Reading the interface of a minibinder against a GGDEF domain protein

The most distinctive residue at this site is a phenylalanine on one of the target's helices, with a strand and several polar loops nearby. The target is a GGDEF domain-containing protein from Parasphingorhabdus sp., possibly just one domain of it, and the binder is a 77-residue minibinder. All structures and effects here were computed with a structural model, so treat them as plausible but untested.

Target sequence: MGDGTVQLSGYAYWHIKPPFFVESLDYRRQRCVTYGDNCAILFLNVDNLKAVNAAYGRTVGDALLMHVAKILTRHIRETDVAARIGGDEFGLLFEQLNGDEVENKIAFLFGHLNGEEIFHACERIPFGTSIDYCCMGPQDTTDGLMARAEFTTYGSNGRTAWAP

Starting binder: MAPPLTEHTKQFFLEAAERDKEKVRNGEMSYLFFGMGAGATPEQLLEFLDQLEDKLKNDPDFSFRALAMFKRELFGQ

Predicted starting complex, target first:
Amino acid sequence: MGDGTVQLSGYAYWHIKPPFFVESLDYRRQRCVTYGDNCAILFLNVDNLKAVNAAYGRTVGDALLMHVAKILTRHIRETDVAARIGGDEFGLLFEQLNGDEVENKIAFLFGHLNGEEIFHACERIPFGTSIDYCCMGPQDTTDGLMARAEFTTYGSNGRTAWAP
Amino acid sequence: MAPPLTEHTKQFFLEAAERDKEKVRNGEMSYLFFGMGAGATPEQLLEFLDQLEDKLKNDPDFSFRALAMFKRELFGQ
């Protein structure tokens, strides 16, 4: 793991890369244990991607995913990590932010990733995202943190795990 | 592990929910809380927004995760 953390940038990195994200998370977890570094983990789903694909075709759905990736790249730091970890899912790692800074960053991203639209063939195609995040503590494990992404994996379009 | 929303974020979301209600009433499609709103009627969207406002005001543990799960129930039906 070099000091040049690979970020999701452009189209070559928006393909699914769970091992890259897991390795990046494990590195930051080790720093948390060793040095007390802080990290926040964000899991993001693109809402209704299946419906977009059905209505406009797979090429438009891919363009939507690329648009989301570009927004994420523009609004994260070089020390942050963003990766596509599922068909409609992204993972992000944020470093060295206190609790208020993390919440502000998440709220900022939420505002940029929701209430927005892309244009295709002169049509406005609105989209939204669903977000979950947590802050890493020194007692967390890589497997435990990745298990949190399970709600996004099991909740991929066409299914629900929302049961009180 | 799911941090509760801060008061600042709750207020932002309450204001956004009222704006989304107006968008629903006007037939606009670019909602903050649920992209296209596919598969839901205007009445269902308004009911969702009313329930969201109640959670924002009355659930001190409400979080981004809870919002995501709440939205999926609406769209997963």

At the start, the binder laid Phe13, Leu32, Phe33, Phe64 and Leu67 against that phenylalanine, target Phe110. Its third helix also formed salt bridges, from Arg65 to target Asp132 and from Lys71 to target Asp47. Each variant was made from, and compared with, the best design so far.

With A38E and L67F, predicted binding held about steady. Phe67, in the binder's third helix, rested on target Phe110 as leucine had, suggesting room for either hydrophobic side chain. Binder loop residue Ala38 had grazed target Asn48 and Ala51, while glutamate found no lasting partner. The pose shifted, bringing binder Tyr31 onto Phe110 and taking binder Phe33 off it. Neither mutation was kept.

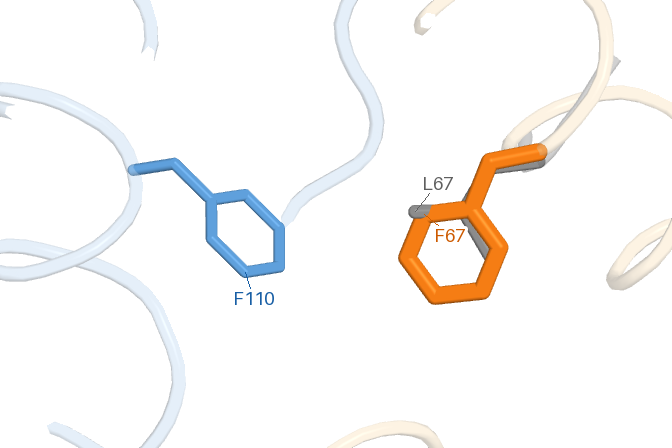
L67F beside target Phe110, with the old side chain gray, the new one orange and the target's residues blue. In every panel, a dashed line is a polar contact in that particular model; only those that persist from model to model count as bonds in the text.

M69L with K71T weakened predicted binding. Besides its salt bridge, binder Lys71 had hydrogen-bonded to target Ser130 and the backbone of Thr129, whereas its helix neighbor Met69 only brushed target Ala161. Threonine is uncharged and probably too short to replace the lysine, but the variant could not be placed reliably, so its contacts are unknown.

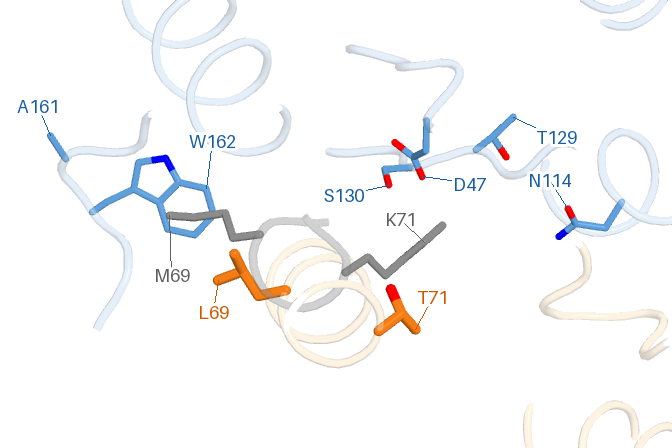
K71T and M69L near target Asp47, Thr129, Ser130 and Ala161.

M1D and K71N in the binder were expected to lower affinity for the target. Met1, at the binder's tip, had only skimmed target Arg148. Asparagine can hydrogen-bond, but lacks the reach and charge that paired lysine with target Asp47. That is a likely cause, although there was again no dependable pose to check.

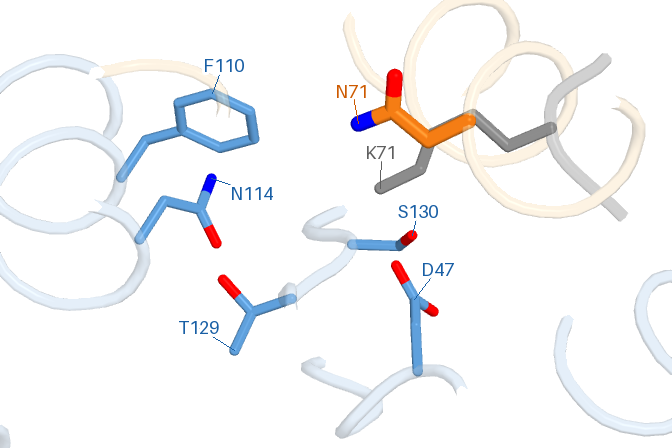
K71N with target Asp47, Thr129 and Ser130.

With A2L and E73G, modelled binding weakened. Binder Ala2 had lightly touched target Tyr133 and Arg148, and binder Glu73 had no stable target contact. The new pose was uncertain, and the old contacts don't explain the loss. Glycine may have loosened the third helix.

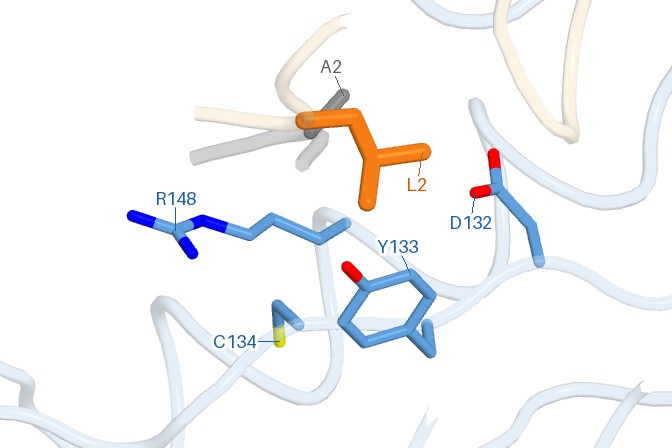
A2L near target Tyr133 and Arg148.

F64L, A66I and M69Q together reduced predicted binding. All lie in the binder's third helix, where Phe64 had nestled against target Glu103, Ile106, Phe110 and Tyr133, while Ala66 and Met69 made little or no contact. Leucine may cover that patch less well than a ring, but with three mutations and no trustworthy pose, the blame can't be assigned.

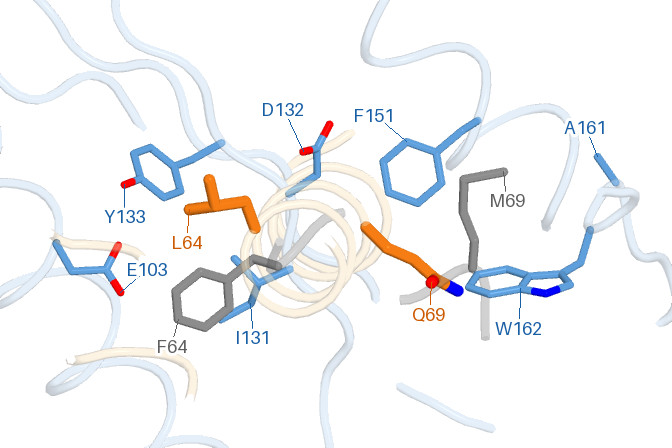
F64L and M69Q laid onto the earlier design's pose, with target Glu103, Tyr133 and Ala161.

Y31V, A68F and K71H were expected to lower affinity. Binder Tyr31 had bonded to target Gly115 backbone to backbone, which valine could also do in principle. Binder Ala68 sat against target Ser130, where phenylalanine might be crowded, and a mostly neutral histidine is a poor substitute for lysine beside target Asp47. No convincing complex emerged, and the starting design remained the best so far.

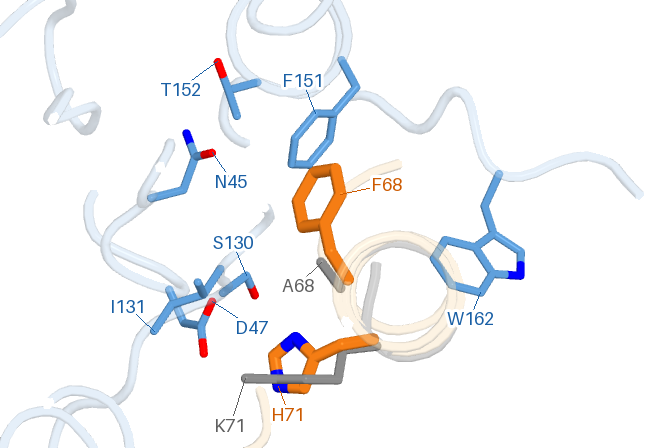
A68F and K71H laid onto the earlier design's pose, with target Asp47, Ser130 and Phe151.

With L5M and M36V, predicted binding improved greatly. Binder position 5 grazed target Glu103 both before and after. The visible change was in the binder's long loop: Met36 had leaned on target Pro126, whereas Val36 made a backbone hydrogen bond to target Asn48. Binder Phe33 also gained target Ala107, though binder Phe64 left Phe110. A short, branched valine may have steadied the loop, but it was not tested alone. Both mutations were carried forward.

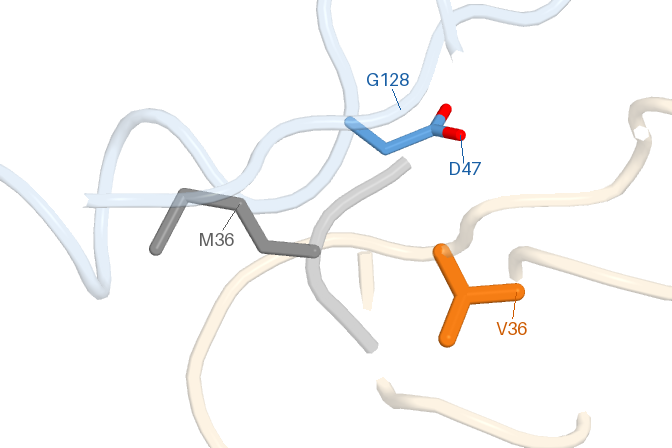
M36V near target Asp47 and Gly128, with the old binder laid onto the new pose.

L32E with R65K sharply weakened modelled binding. Binder Lys65 still lay against target Asp132 but lost arginine's salt bridge, so keeping the charge did not keep the interaction. Binder Glu32, like the leucine it replaced, only brushed target Asn114. The pose moved, and the bond from binder Val36 to target Asn48 disappeared. Either mutation could have been responsible.

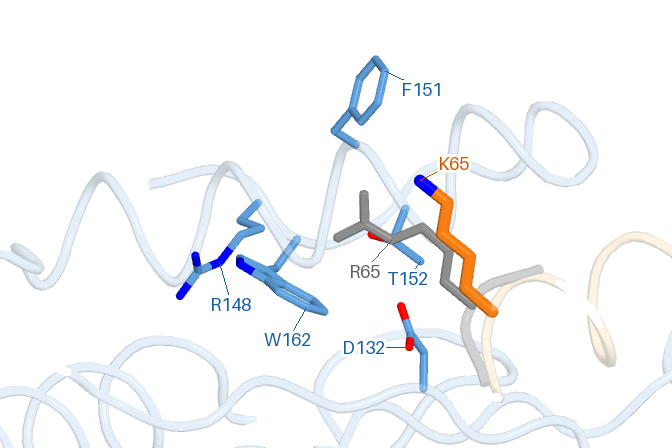
R65K among target Asp132, Arg148 and Phe151.

M1L and G35Y in the binder were expected to lower affinity. Position 1 stayed at the fringe, by target Arg148. Binder Gly35 had made only glancing contacts, and tyrosine now lay against target Pro126, Phe127 and Gly128. Binder Leu32 gained a backbone bond to target Gly115 and binder Phe64 regained Phe110, but the binder's Tyr31, Phe33 and Val36 lost their holds on target Gly115, Ala107 and Asn48, respectively. The added ring seems to have cost the loop a better arrangement.

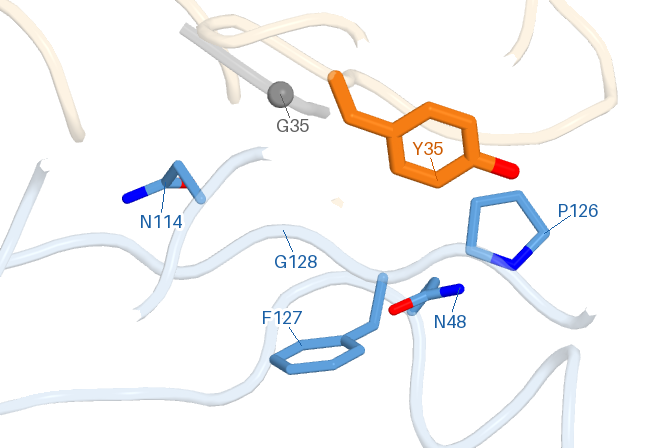
G35Y beside target Pro126, Phe127 and Gly128.

With Y31P, F33A and G37I, computed binding fell steeply. Binder Phe33 had covered target Ala107, Phe110 and Gly111 and made a backbone hydrogen bond to Asn114, and alanine kept none of this. Binder position 31 moved from target Gly115 to Asn114, Ile37 lost glycine's light contacts, and Val36 let go of target Asn48. Removing the ring from the target's helix is the likeliest cause, though it was not isolated.

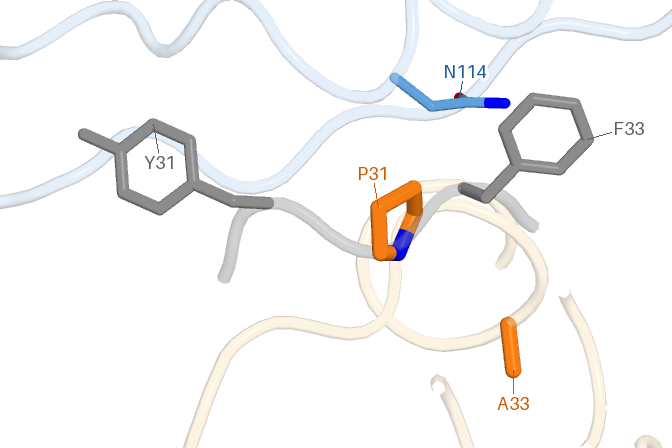
Y31P and F33A near target Asn114, with the old binder laid onto the new pose.

R65Q with Q77N greatly weakened predicted binding. Binder Gln65 still touched target Asp132 but, being neutral, could not form the salt bridge. At the binder's tail, Gln77 had rested on target Asn48, which the shorter asparagine hardly reached, and binder Val36 lost its bond to that residue too. Both charge and reach may have mattered.

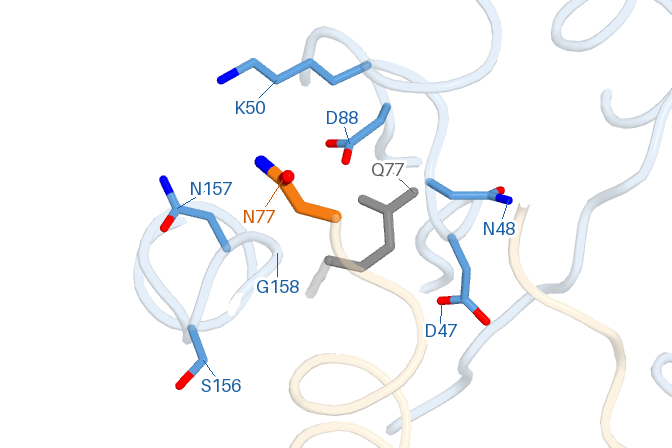
Q77N near target Asp47 and Asn48.

P3I and G37P in the binder were expected to raise affinity. Ile3 sat on target Tyr133 as proline had. Binder Gly37 had skimmed target Pro126 through Gly128, while Pro37 settled against target Asp47. Next door, binder Val36 traded its Asn48 bond for packing on target Pro126 and a backbone-to-backbone hydrogen bond with Phe127. Proline restricts the backbone and may have held the loop in a shape suited to that pairing. Both mutations were kept.

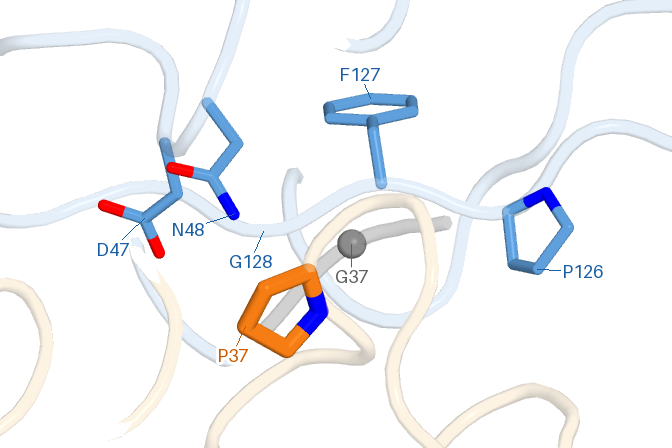
G37P with target Asp47, Pro126 and Phe127.

With P37H and F64H, predicted binding dropped sharply. Binder His37 exchanged proline's contact with target Asp47 for packing and a hydrogen bond at Asn48. Binder His64 kept target Ile106 and Tyr133 but lost Glu103. The pose shifted, pulling binder Tyr31, Phe33 and Leu67 off target Gly115, Ala107 and Phe110, respectively. A smaller, polar ring probably suits this largely greasy patch poorly, and losing the proline may have added to the cost.

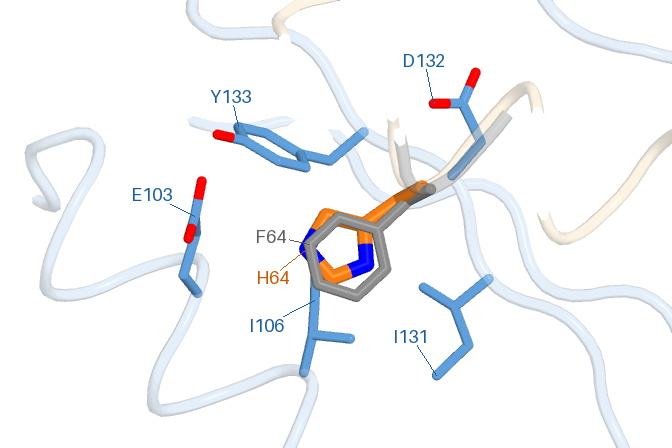
F64H among target Glu103, Ile106 and Tyr133.

I3Y, R72K and Q77M together improved modelled binding. Where isoleucine had rested on target Tyr133, binder Tyr3 also reached Cys134 and hydrogen-bonded to the backbone of Cys135, a good use for a ring tipped with a hydroxyl. Binder Met77 lay against target Asp47 and Asn48, where glutamine had by then only grazed Asn48. In exchange, binder Lys72 gave up arginine's hydrogen bonds to target Asn45 and Thr152, and binder Phe75 lost a backbone bond to Asn48. The gains at the chain's ends presumably outweighed this, and all three mutations were carried forward.

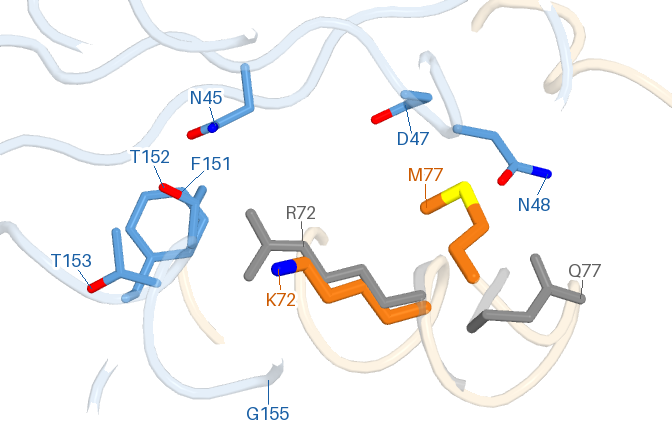
R72K and Q77M with target Asn45, Asp47, Asn48 and Thr152.

M29I and F64H were expected to lower affinity substantially. Binder loop residue Met29 had only brushed target Pro126, whereas Phe64 was seated on target Glu103, Ile106 and Tyr133. The variant had no reliable pose, but a second large loss with His64, alongside a different mutation, points toward the missing phenylalanine.

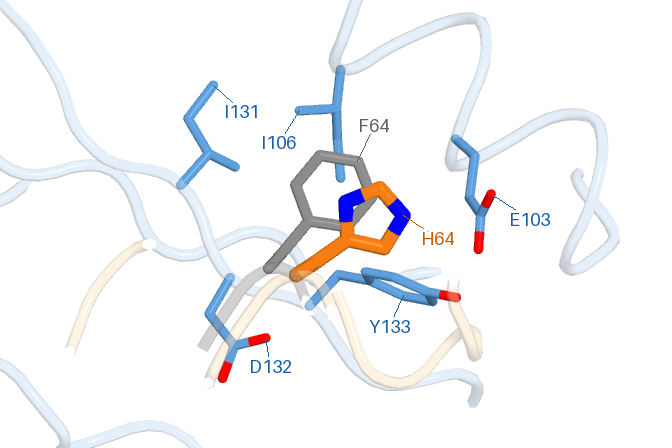
F64H laid onto the earlier design's pose, with target Glu103, Ile106 and Tyr133.

With Y3R and K71Q, predicted binding weakened severely. Binder Arg3 made only passing contact with target Tyr133 and Cys135, losing tyrosine's packing and hydrogen bond. Binder Gln71 kept neither the salt bridge to target Asp47 nor the bond to the Thr129 backbone. Binder Phe34 gained target Phe110, while its neighbors Tyr31 and Phe33 slipped off target Gly115 and Ala107. Both mutations removed likely anchors, so their shares can't be separated.

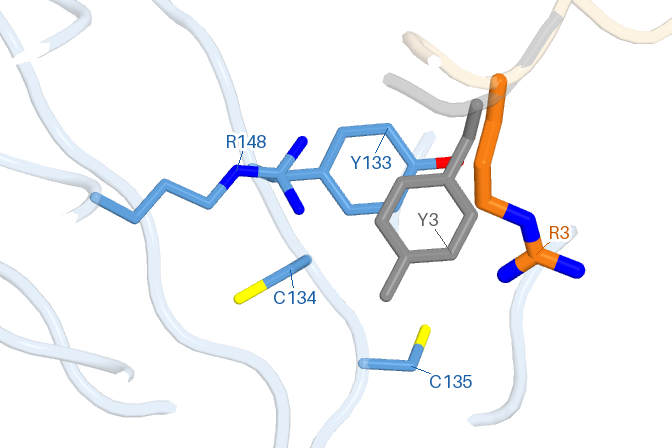
Y3R near target Tyr133, Cys134 and Cys135.

The best design overall carried P3Y, L5M, M36V, G37P, R72K and Q77M, and was predicted to bind far better than the start.

Final binder: MAYPMTEHTKQFFLEAAERDKEKVRNGEMSYLFFGVPAGATPEQLLEFLDQLEDKLKNDPDFSFRALAMFKKELFGM

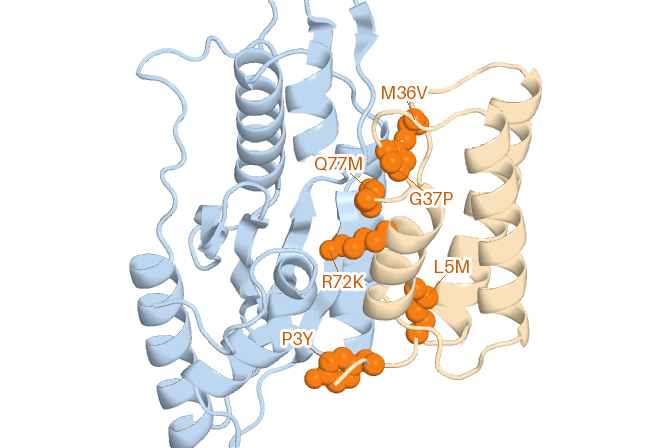
The whole final complex, with the target pale blue, the binder pale orange and the side chains that differ from the start as orange spheres.

If you are designing against this site, the predictions favor hydrophobic cover for the target helix around Phe110. In the best design, binder Phe13, Phe33 and Leu67 met that ring, and Phe64 sat on target Ile106 and Tyr133. Phenylalanine looks preferable at binder positions 33 and 64, while position 67 appeared to accept leucine or phenylalanine. Among polar contacts, they favor Lys71 reaching target Asp47 and the Thr129 backbone, and Arg65 beside target Asp132, although that pair showed only packing in the final complex. Binder Thr6 and Thr9 hydrogen-bonded to target Glu103 but were never varied.

Around that core, the predictions favor tyrosine at binder position 3, valine and proline at 36 and 37, and methionine at 77. They lean against shorter or neutral replacements for Lys71, histidine or leucine at 64, alanine at 33, large rings at 35 and 68, and glycine in the third helix. Every mutation came with at least one other, so each of these preferences is an inference from combined changes.